# A nanobody interface with a winged helix-turn-helix regulator

The starting design is a nanobody (VHH) modelled against a winged helix-turn-helix transcriptional regulator, possibly a single domain of it, from an unclassified member of the Chloroflexota. All structures and binding effects described here are computed rather than measured. Residues are numbered sequentially along each chain, without an antibody numbering scheme.

Target: MKQLVLDNVAHRVWLGAEEILLTPREFAVLSYLIRYTGRLVTDTELLSVIWGSDDVIGDAALRTVIKRLRRKLGDDPKHPRYITTVWGHGYRFERQIE

Starting design: EVQLVESGGGLVQPGGSLRLSCTTSTSLSDIDRAGWYRQAPGKQRELVASINFADIIKYADSMKGRFTISRDNARNTVFLEMNNLTTEDTAVYYCNALLPDSGNRLRDYWGQGTQVTVSS

The nanobody sits on a largely helical surface. In CDR1, S29 makes a backbone hydrogen bond to target R35, D32 forms a salt bridge with R35 and hydrogen bonds with Y32 and Y36, and R33 hydrogen-bonds to S48. In CDR2, N52 bonds to the backbone of target V49, F53 rests against A28, S31, Y32, V49 and I50, and A54 and I56 lie against A28, with I56 also reaching R25. In CDR3, P100 meets target Y36 and L106 meets E45.

Each mutant is built on, and compared with, the best design so far, called the current lead. Mutations always refer to the binder.

## The edges of the interface

The first mutant pairs D30K in CDR1 with I56L in CDR2, and predicted binding increases. D30 only grazes target R35, and K30 has no stable contact. Leucine trades the packing of I56 against R25 and A28 for light contact with P24, R25, A28 and I50. These contacts do not explain the gain, and neither mutation can be credited alone. Both are carried forward.

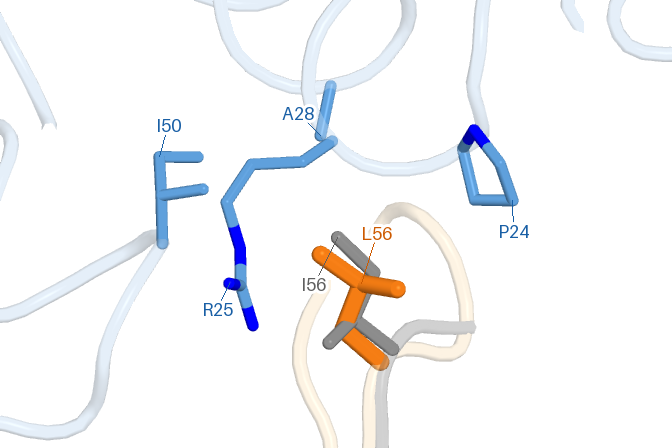
I56L beside target P24, R25, A28 and I50, with the old side chain in gray, the new one in orange and the target's residues in blue. Here and below, any dashes link polar atoms that lie close in one sampled model; the text goes by what most predictions agree on, which may be fewer bonds.

When L106Y is introduced into CDR3, modelled binding is essentially unchanged. Tyrosine keeps leucine's contact with target E45, adds one with V49 and hydrogen-bonds to S48. The position seems to have room for a ring, but the extra contacts bring no clear benefit, and the current lead keeps L106.

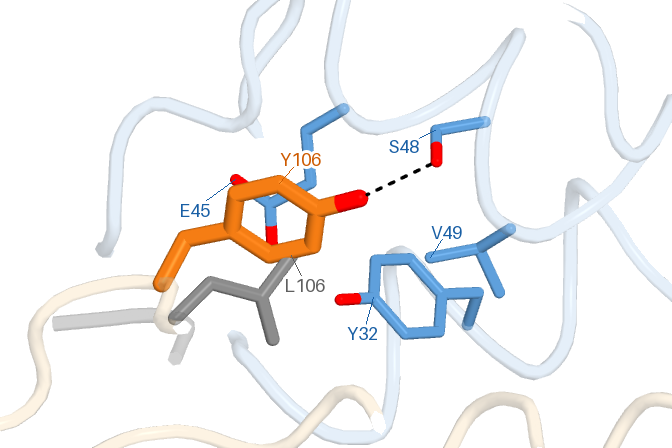
L106Y with target Y32, E45, S48 and V49.

## CDR2 against the target helices

The computed effect of N52Y is strongly detrimental. Asparagine hydrogen-bonds to the backbone of target V49, whereas the tyrosine mutant cannot be placed on the target with confidence. A bulky ring probably fits poorly where a short amide approaches the main chain. N52 stays.

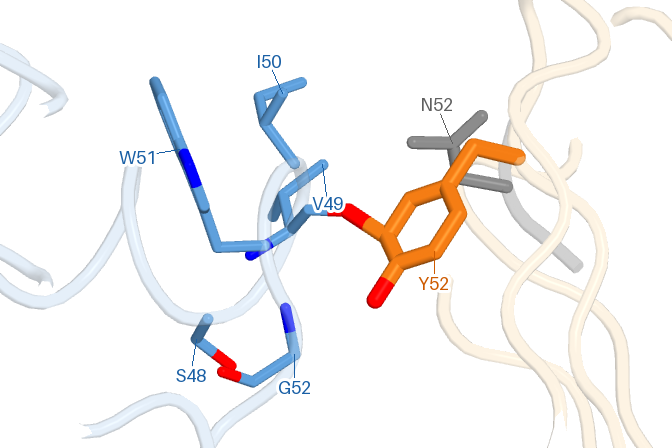
N52Y with target S48, V49, I50, W51 and G52.

With S29K and N52Y installed together, the nanobody is expected to be a far inferior binder. In the current lead these positions bond to target R35 and V49, respectively, but the mutant has no reliable bound structure. Since N52Y alone does the same, little can be learned about K29. Neither is kept.

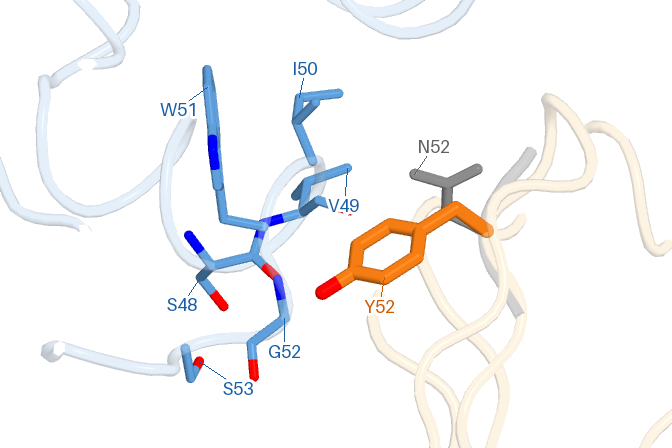
N52Y, laid onto the earlier design's pose, with target S48, V49, I50, W51, G52 and S53.

For F53H, predicted affinity is severely compromised. Phenylalanine covers a mostly nonpolar patch formed by target A28, S31, Y32, V49 and I50; with histidine, the binding mode becomes uncertain. A smaller, more polar ring presumably fills the patch less well and buries nitrogens that need partners. F53 is retained.

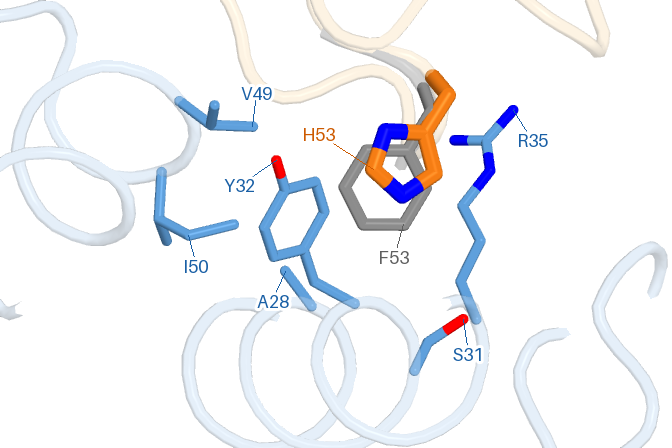
F53H, laid onto the earlier design's pose, with target A28, S31, Y32, R35, V49 and I50.

Combining F53G with L106A sharply decreases predicted binding. The pair removes the ring from that patch and shortens the side chain against target E45, and no dependable pose emerges. Lost packing is a likely cause, though the cost cannot be divided between the sites. Both are discarded.

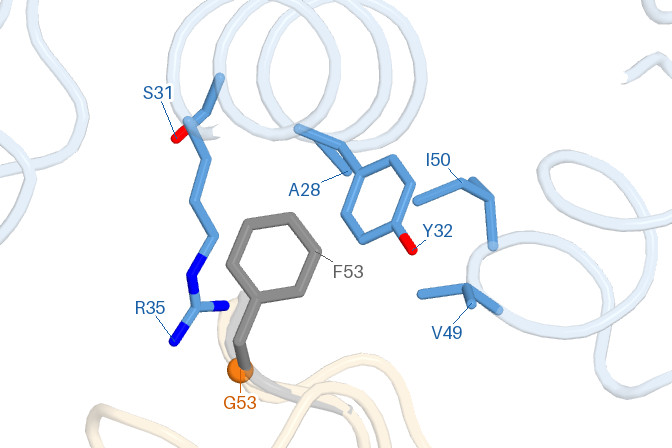
F53G, laid onto the earlier design's pose, with target A28, S31, Y32, R35, V49 and I50.

## Around target S48 and V49

When D108H is introduced into CDR3, modelled binding improves. Neither aspartate nor histidine holds a steady contact with the target, so the effect appears indirect. Binder R33 gives up a hydrogen bond to target S48, gains one to the V49 backbone and settles against G52, while binder L98 comes to rest on S48. Removing a negative charge may alter how the loops sit, but the mechanism is unresolved. H108 joins the current lead.

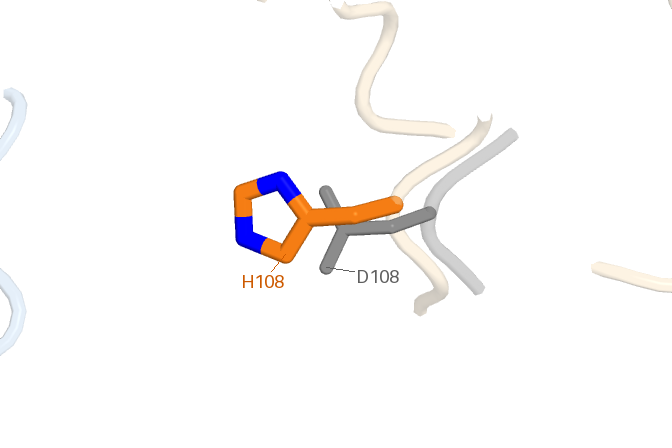
D108H, with no target residue near enough to be drawn.

The predicted effect of R33F in CDR1 is highly unfavorable. Phenylalanine lies against target V49 but loses arginine's backbone hydrogen bond and its contact with G52. Binder L98 also leaves S48, although D32 gains packing on Y36. Backbone carbonyls near a helix end suit a positively charged hydrogen-bond donor, which may be why a nonpolar ring serves poorly. R33 stays.

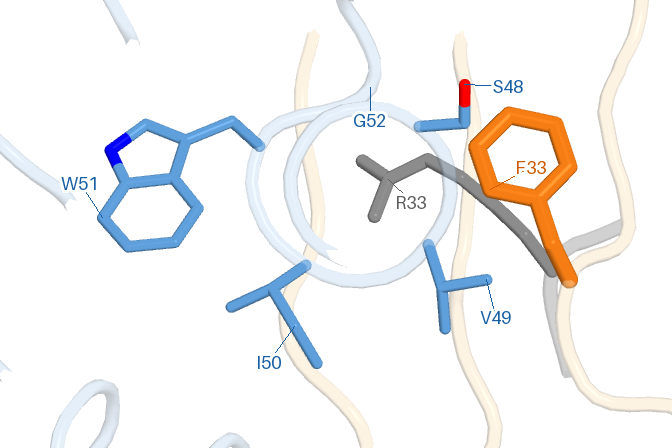
R33F with target S48, V49, I50, W51 and G52.

With R33H and F53Y installed, the design is expected to bind far more weakly. Histidine lacks arginine's reach toward the target V49 backbone, and tyrosine brings a hydroxyl to the nonpolar patch. Either could be responsible, and the modelled complex is too uncertain to say more. The current lead stands.

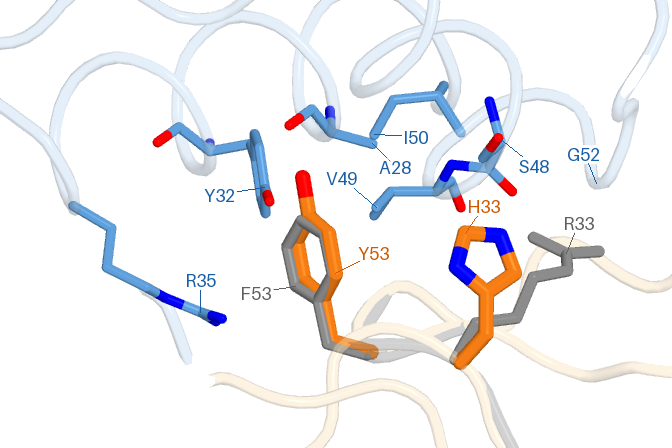
R33H and F53Y, laid onto the earlier design's pose, with target A28, Y32, R35, S48, V49, I50 and G52.

## The flanking contacts of CDR2 and CDR3

For L56G, computed affinity is reduced. Leucine lies against target P24 in the current lead, while glycine makes no lasting contact. A new hydrogen bond from binder N52 to the I50 backbone does not compensate, suggesting that nonpolar cover at this edge is useful. L56 is kept.

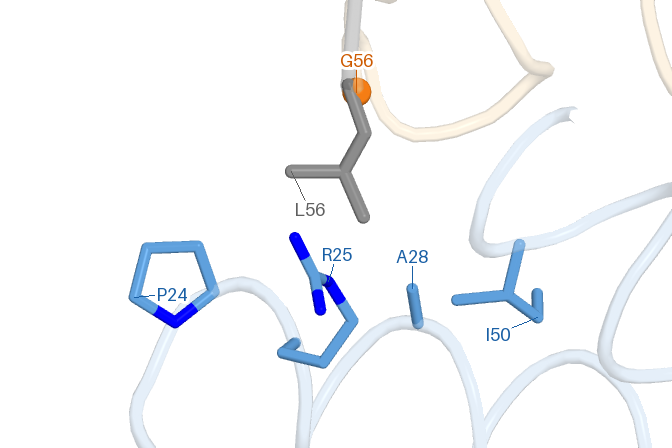
L56G with target P24, R25, A28 and I50.

F53I together with L106I greatly decreases predicted binding. In the current lead, F53 occupies its patch and L106 touches target E45 and V49; the mutant has no well-defined placement. Both replacements are hydrophobic but branch close to the backbone, so shape probably matters at one or both sites. Neither is adopted.

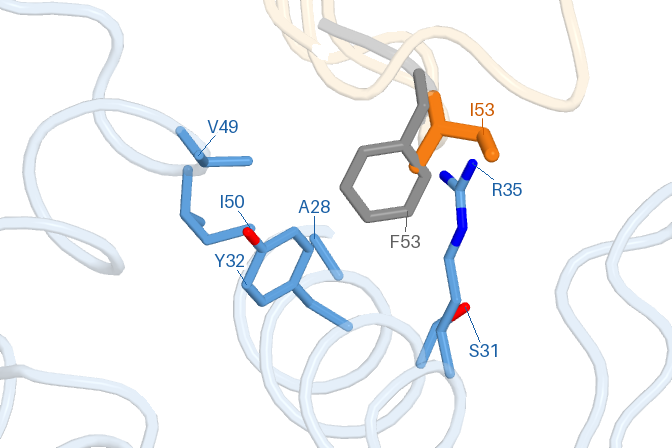
F53I with target A28, S31, Y32, R35, V49 and I50.

When L106R is introduced, modelled binding is much weakened. Arginine might seem a natural partner for target E45, yet it only packs there and forms no salt bridge. The V49 contact disappears, as does that of binder L98 with S48. Given the tolerance of tyrosine, this position appears to prefer an uncharged side chain with substantial nonpolar surface. L106 remains.

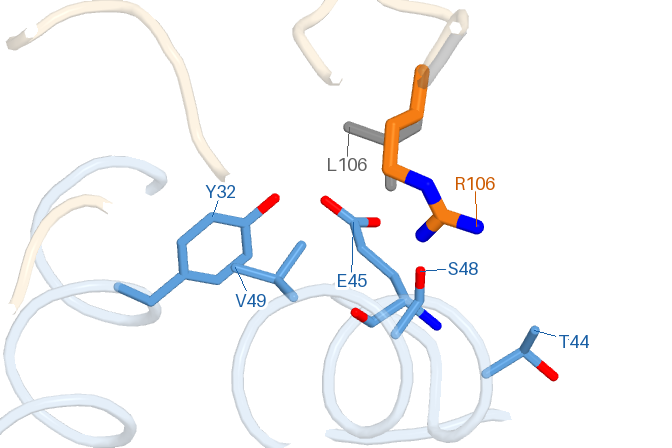
L106R with target Y32, T44, E45, S48 and V49.

The joint effect of L98G and N104Y in CDR3 is predicted to be strongly detrimental. Glycine removes the side chain resting on target S48, and tyrosine enlarges a residue that only brushes R39. With no trustworthy structure for the mutant, lost packing, added flexibility and crowding cannot be told apart. Both are set aside.

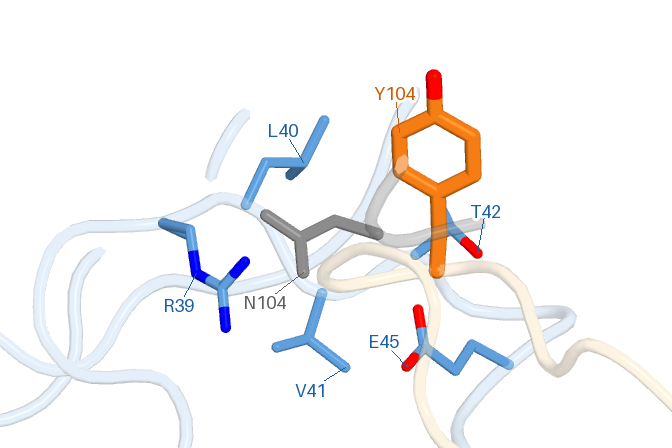
N104Y, laid onto the earlier design's pose, with target R39, L40, V41, T42 and E45.

## CDR1 and its neighbors

With R33T and N104W installed, the nanobody is expected to be a much poorer binder. Threonine is probably too short to reproduce arginine's contacts with target V49 and G52, while tryptophan adds bulk near R39. No convincing pose is found, and the two effects cannot be separated. The current lead is unchanged.

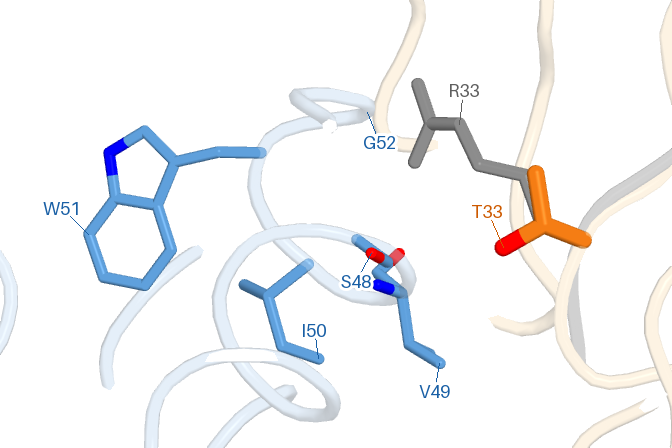
R33T, laid onto the earlier design's pose, with target S48, V49, I50, W51 and G52.

For R33L, predicted affinity is compromised. Leucine only skims target S48 and V49, losing the backbone hydrogen bond and the G52 contact, and binder L98 again leaves S48. As with phenylalanine, nonpolar bulk seems unable to replace a long hydrogen-bond donor. R33 is retained.

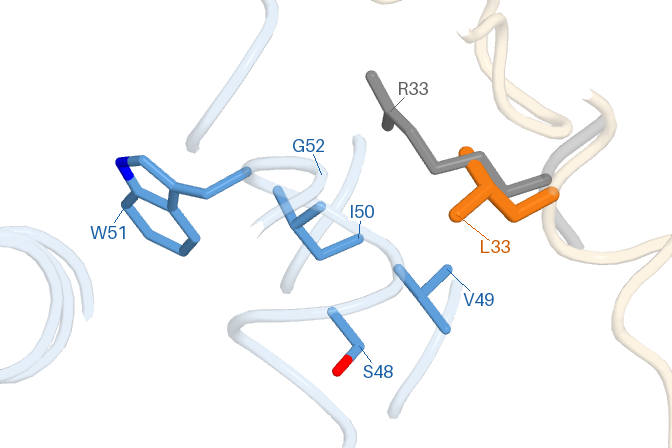
R33L with target S48, V49, I50, W51 and G52.

D32P increases predicted binding. Proline preserves aspartate's packing against target Y32 and V49 but gives up the hydrogen bond to Y32 and the salt bridge with R35. Meanwhile, binder K30 gains a backbone hydrogen bond to R35. Proline may stiffen CDR1 in a suitable shape, or spare the cost of stripping water from a carboxylate. P32 is carried forward.

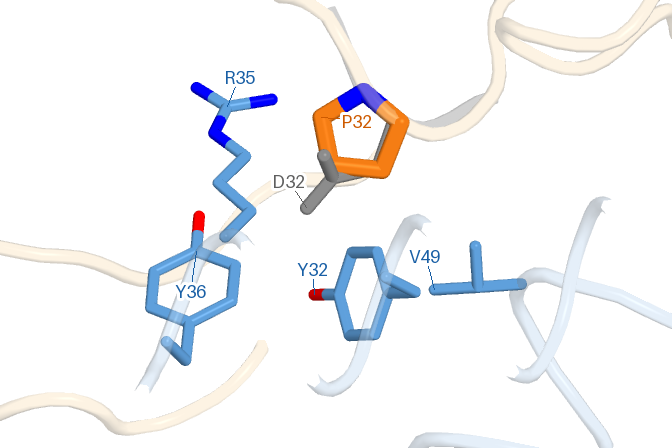
D32P with target Y32, R35, Y36 and V49.

## What the target asks of a binder

The best design carries D30K, D32P, I56L and D108H. It is predicted to bind far better than the starting design, and its interface is modelled with confidence.

Final design: EVQLVESGGGLVQPGGSLRLSCTTSTSLSKIPRAGWYRQAPGKQRELVASINFADLIKYADSMKGRFTISRDNARNTVFLEMNNLTTEDTAVYYCNALLPDSGNRLRHYWGQGTQVTVSS

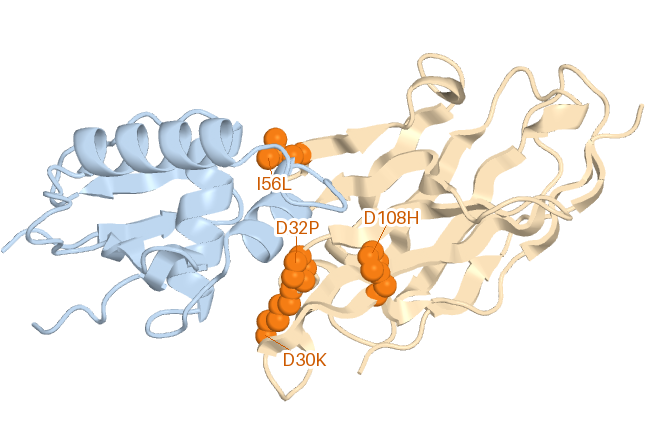
The whole final complex, with the target in pale blue, the binder in pale orange and the side chains that differ from the start as orange spheres.

The predictions favor an interface carried by three binder residues. F53 supplies a nonpolar ring for the patch around target A28, Y32, V49 and I50. N52 offers a compact polar side chain to the V49 backbone. R33 provides a long, charged donor, which in the final model bonds to the backbones of S48, V49 and I50.

Around these, the models favor proline at binder position 32 against target Y32 and V49, leucine at 56 against P24 and R25, and leucine or tyrosine at 106 against E45. Histidine is preferred to aspartate at 108, despite lying outside the contact surface. K30, A54, L98, P100 and N104 also touch the target, but their individual contributions are untested.

The predictions argue against tyrosine at 52, histidine at 53, nonpolar replacements at 33, glycine at 56 and arginine at 106. Other changes at 53, and large rings at 104, fare poorly but appear only alongside a second mutation. Overall, this surface seems to reward well-fitted nonpolar packing and hydrogen bonds to its backbone more than the pairing of opposite charges.